User: A tryptophan sits on one helix of my target, a putative pre-16S rRNA nuclease from Gammaproteobacteria, facing a 92-residue minibinder.

The target is: MTTPTLILALDFGVKKMGMALGNTLTADARPFDILAMDNGQPDWDNLLGIIEQWRIDVVVVGLPLNMDGTDSMLSKRAAKFARRLAHRLGERHLPVQVYMYDERLSSHEARMMAWERGWIKHERDPIDDVSACLLVDGYFNSPELARYVGSYHDNEQKGKD

The starting binder is: MSKEKEIKFLTEMIILMDLILELIDAYRRGESMEVMEKIGKKILKRFPKVFTEEDKEKMKEIVTKGMSDREASRELIKMYLEAFEKLRKLYQ

How do they meet?

Model: The binder's helices 1 and 4 both touch that tryptophan, target W54, and helix 1 also runs across neighbouring strands and loops. All structures and binding effects here are model predictions, so experiments could show something different.

User: How does R28->A change binding?

Model: It is predicted to erode binding. The helix 1 arginine lies against target P31, hydrogen-bonds to K121 and pairs with D129. Alanine can supply neither polar link, and the binder has no reliable placement.

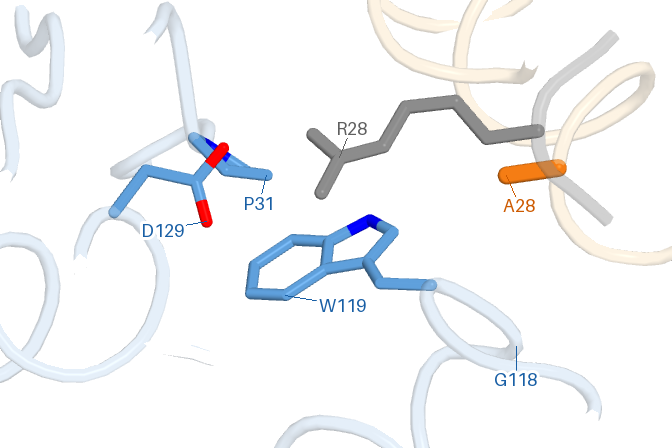
R28->A near target P31, W119 and D129, with the old side chain gray, the new one orange and target residues blue. Here and below, any dashes link polar atoms that lie close in one sampled model; the text counts only contacts that most of the models share.

User: Does L10->K improve affinity?

Model: Yes, predicted affinity improves greatly. Leucine, on helix 1, touches only target P4. Lysine keeps that, adds T3, hydrogen-bonds to the R55 backbone and forms a salt bridge with D57. Its charged tip probably helps in this setting, and it joins the working design.

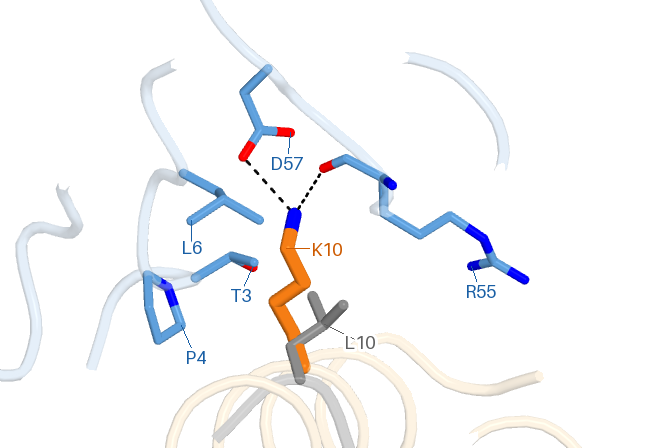
L10->K with target T3, P4, R55 and D57.

User: Is binding gained or reduced with M13->K?

Model: Sharply reduced in the model. This helix 1 methionine rests against target R55, and with lysine no dependable complex emerges. Repulsion between the two positive charges is a plausible cause.

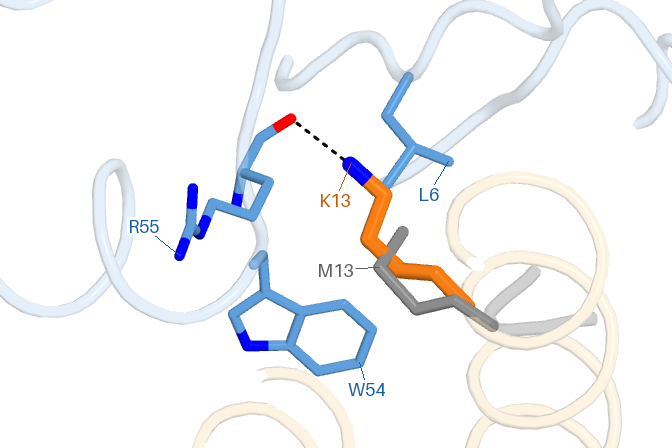
M13->K with target L6, W54 and R55.

User: Should the I15->T mutant bind worse than the working design?

Model: No, it is expected to bind about the same. Isoleucine on helix 1 leans on target L25, while threonine only grazes it, so that contact seems dispensable. I15 stays.

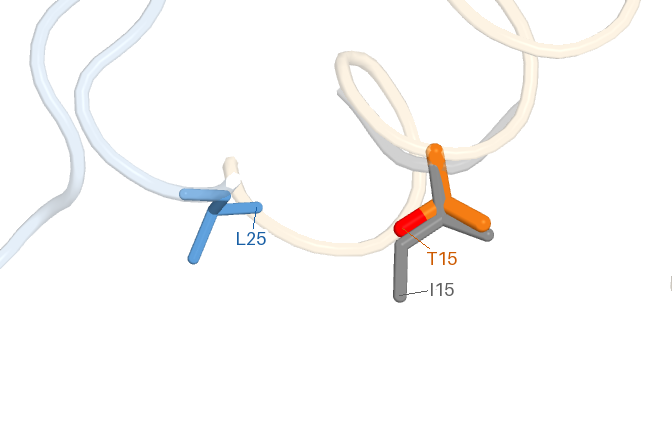
I15->T beside target L25.

User: I need something at least as good as the working design. Does M13->K + D18->E + L21->F clear that bar?

Model: No, it is predicted to fall far short. Along helix 1, M13 touches target R55, D18 skims T26 and R30, and binder L21 meets target L21 and R30. The mutant cannot be placed with confidence. M13->K does that alone, so this says little about the other substitutions.

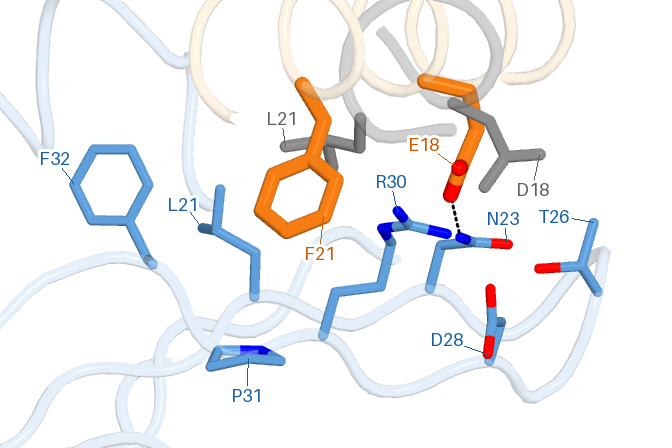
D18->E + L21->F with target L21, N23, T26 and R30.

User: What does M17->N do to binding?

Model: It weakens predicted binding. From helix 1, methionine reaches target L6 and W54, but asparagine keeps only W54. A short polar side chain probably suits this greasy patch poorly.

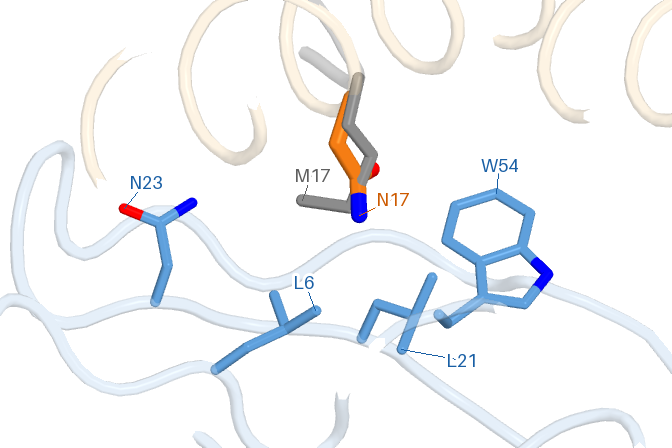
M17->N with target L6, L21, N23 and W54.

User: Does affinity improve with D18->E + L21->F + Y80->F?

Model: Yes, computed affinity rises substantially. Where aspartate only skims the target, the longer glutamate hydrogen-bonds to N23, rests on T26 and pairs with R30, despite the like-charged D28 nearby. F21 keeps target L21 and R30 and adds W54, which position 80 on helix 4 still touches. Better reach may explain the gain, though no single substitution can be credited. All three are carried forward.

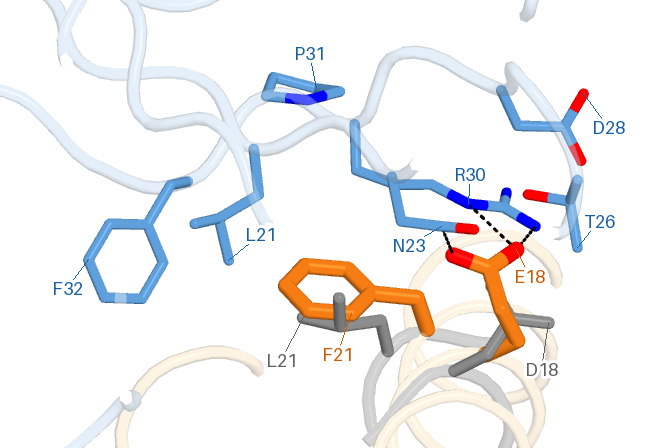
D18->E + L21->F with target L21, N23, D28 and R30.

User: Is binding gained or reduced with T11->D + I14->V + L81->W?

Model: Greatly reduced, by prediction. On helix 1, position 11 remains a marginal contact, and valine keeps isoleucine's target partners P4, L6, N23 and L25. On helix 4, tryptophan adds Q53 to leucine's W54. Binder M13 loses target L6 and M17 loses N23, but the contacts don't identify a culprit.

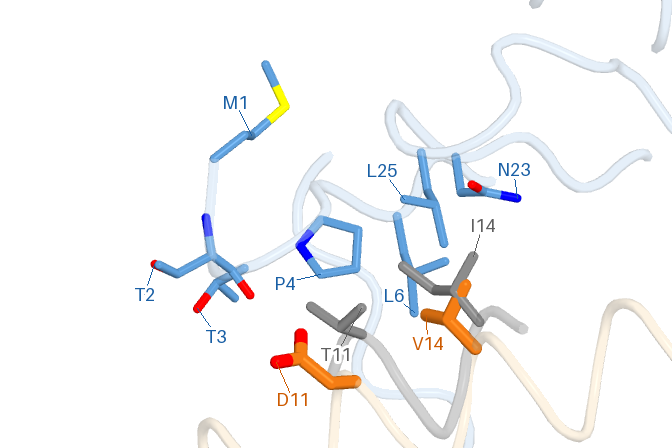
T11->D + I14->V with target P4, L6, N23 and L25.

User: Should I7->S + K10->F + R28->D bind worse than the working design?

Model: Yes, it is modelled as far worse, with no trustworthy binding position. These helix 1 substitutions remove I7 from target T2 and T3, K10 from its links to R55 and D57, and R28 from W119. Their effects can't be separated.

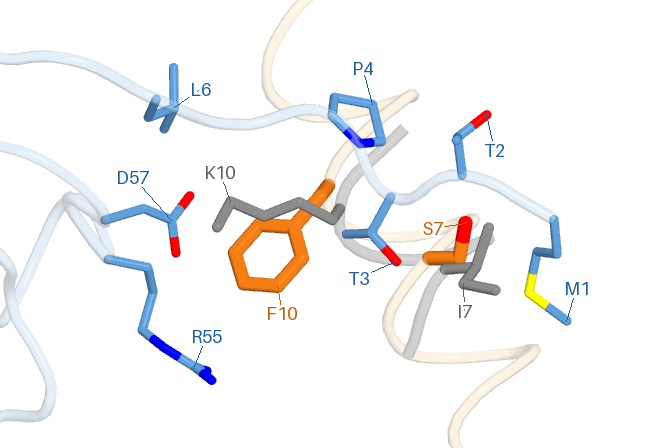
I7->S + K10->F with target T2, T3, R55 and D57.

User: Does I14->E at least match the working design?

Model: No, the prediction puts it far below. Isoleucine nestles among target P4, L6, N23 and L25. Glutamate hydrogen-bonds to T24 and the backbones of T5 and L25, but loses L6, while binder K10 loses L6 and its bond to R55. The new bonds probably cannot repay burying a charge.

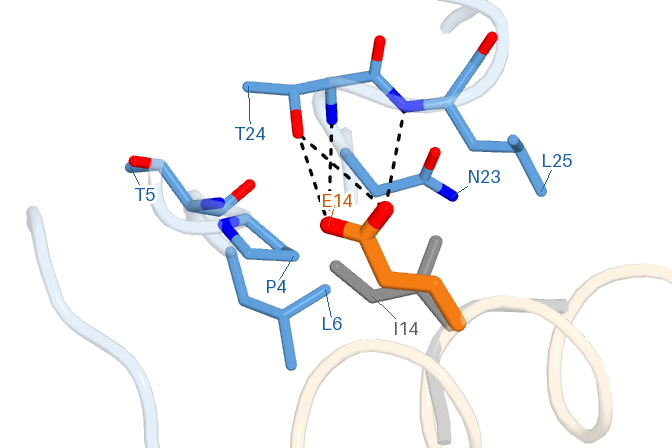
I14->E with target P4, T5, L6, T24 and L25.

User: How does I77->Q change binding?

Model: It boosts predicted binding. Isoleucine on helix 4 lies against target F32 and W54. Glutamine keeps both and hydrogen-bonds to the F32 backbone, while binder F21 also gains F32. Satisfying a strand's backbone without sacrificing packing is the likely benefit, and Q77 enters the working design.

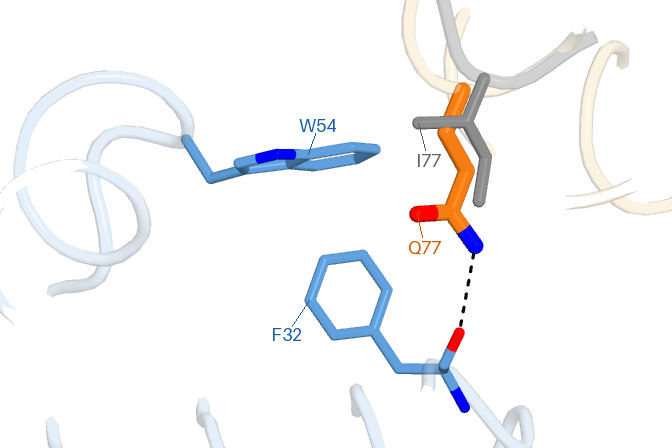
I77->Q with target F32 and W54.

User: Does K10->L improve affinity?

Model: No, predicted affinity is steady. Leucine touches target P4 and R55 but gives up lysine's hydrogen bond and D57 salt bridge. Binder E6 now pairs with R55, which may compensate. K10 stays, though its earlier advantage evidently depends on context.

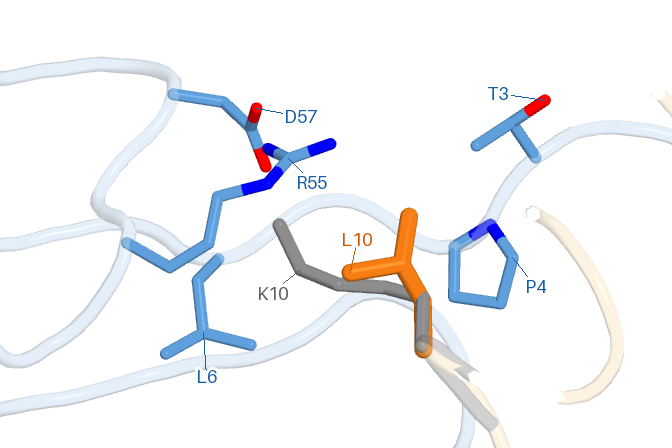
K10->L with target P4, R55 and D57.

User: Is binding gained or reduced with I7->R?

Model: Neither; it is essentially unchanged in the model. Early in helix 1, isoleucine touches target T3. Arginine adds T2 and a hydrogen bond to the M1 backbone, but a potentially mobile chain end may offer little reward. I7 stays.

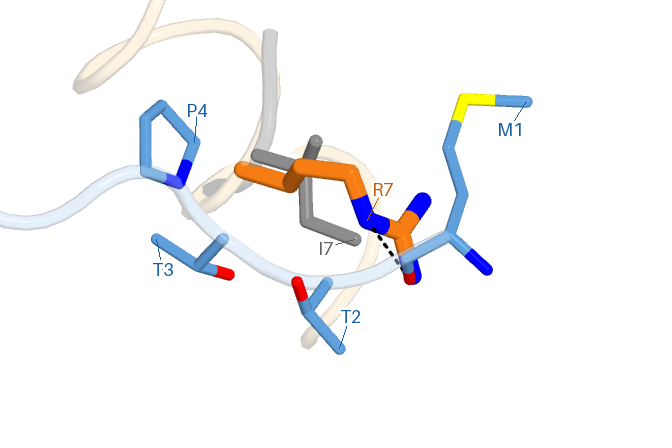
I7->R with target M1, T2 and T3.

User: Should M13->L + F21->L + D25->Y bind worse than the working design?

Model: Yes, far worse is the expectation. Leucine at 13 keeps target R55 but loses L6. Leucine at 21 keeps R30 but loses target L21, F32 and W54. Further along helix 1, tyrosine touches P31 and W119 and bonds to the P31 backbone, forfeiting aspartate's R30 salt bridge and W119 hydrogen bond. Any of these losses could contribute.

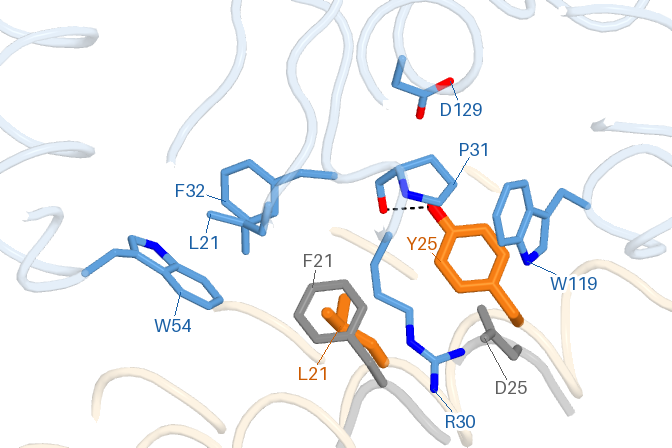
F21->L + D25->Y with target R30, P31, F32, W54 and W119.

User: Is F80->V at least as good as the working design?

Model: Yes, it is predicted to match it. Valine still touches target W54, and binder F84 shifts from R55 onto W54, so a ring at 80 seems optional. F80 is retained.

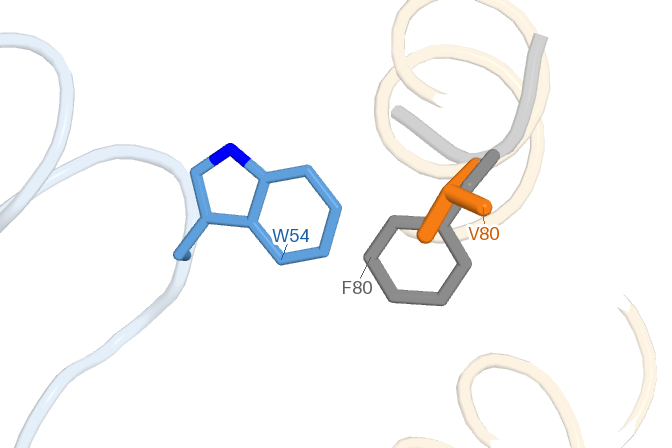
F80->V beside target W54.

User: What does K3->R + F21->P + D25->G do to binding?

Model: It severely erodes modelled binding. Position 3 goes from no lasting contact to brushing target M1 and T2. Proline keeps only R30 of phenylalanine's partners, and glycine loses aspartate's links to R30 and W119. Both may also destabilize helix 1, though the blame can't be divided.

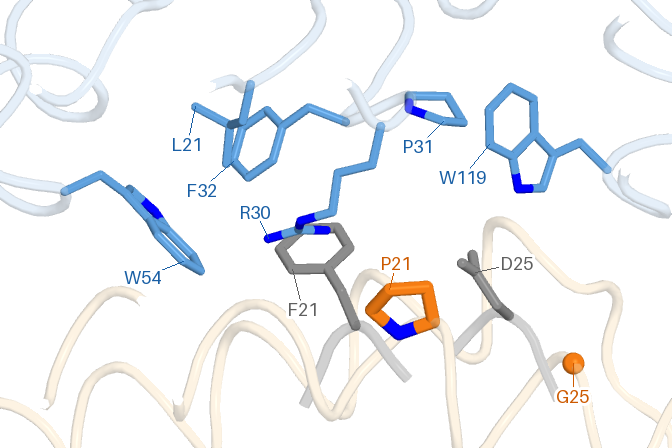
F21->P + D25->G with target R30, F32, W54 and W119.

User: Does M79->Q improve affinity?

Model: No, computed affinity holds steady. Neither side chain at this helix 4 position makes lasting contact with the target, and M79 stays.

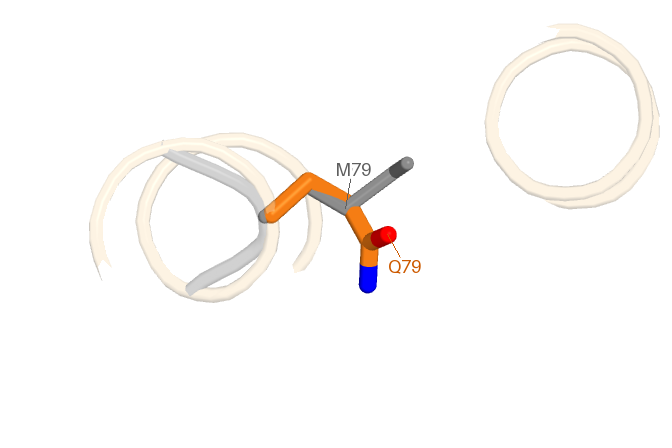
M79->Q, with no target residue near enough to draw.

User: Which design is best overall, and what does this target want?

Model: The best carries L10->K + D18->E + L21->F + I77->Q + Y80->F. It is predicted to bind far better than the start, with a confidently modelled interface.

Its sequence is: MSKEKEIKFKTEMIILMELIFELIDAYRRGESMEVMEKIGKKILKRFPKVFTEEDKEKMKEIVTKGMSDREASRELQKMFLEAFEKLRKLYQ

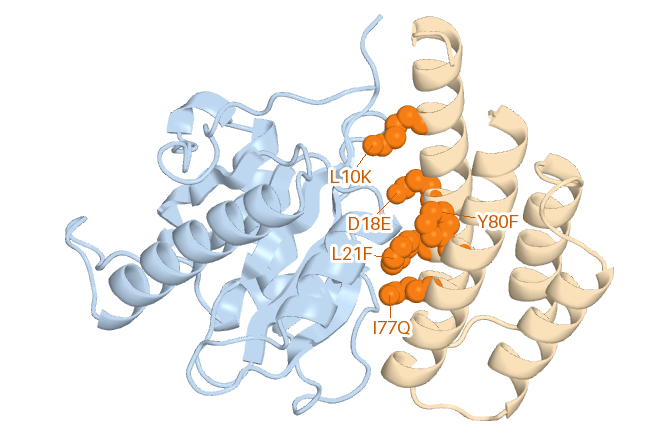
The final complex, with the target pale blue, the binder pale orange and side chains that differ from the start as orange spheres.

The predictions favor a nonpolar core, with binder M13, I14 and M17 covering target L6, and M17, F21, F80 and L81 surrounding target W54. Beside it, they favor glutamine at 77, which both packs and bonds to the target's F32 backbone.

Around that core, the favored design has binder E18 and D25 pairing with target R30, and R28 against target W119. The case for E18, F21 and D25 rests on combined substitutions. Position 10 accepts lysine reaching target D57 or, in the later design, leucine. Positions 7, 15, 79 and 80 each tolerate the single substitution tried.

The predictions argue against lysine at 13 beside target R55, a charge at 14, a short polar residue at 17 and trimming R28 to alanine. Extra hydrogen bonds appear most useful when the existing packing survives.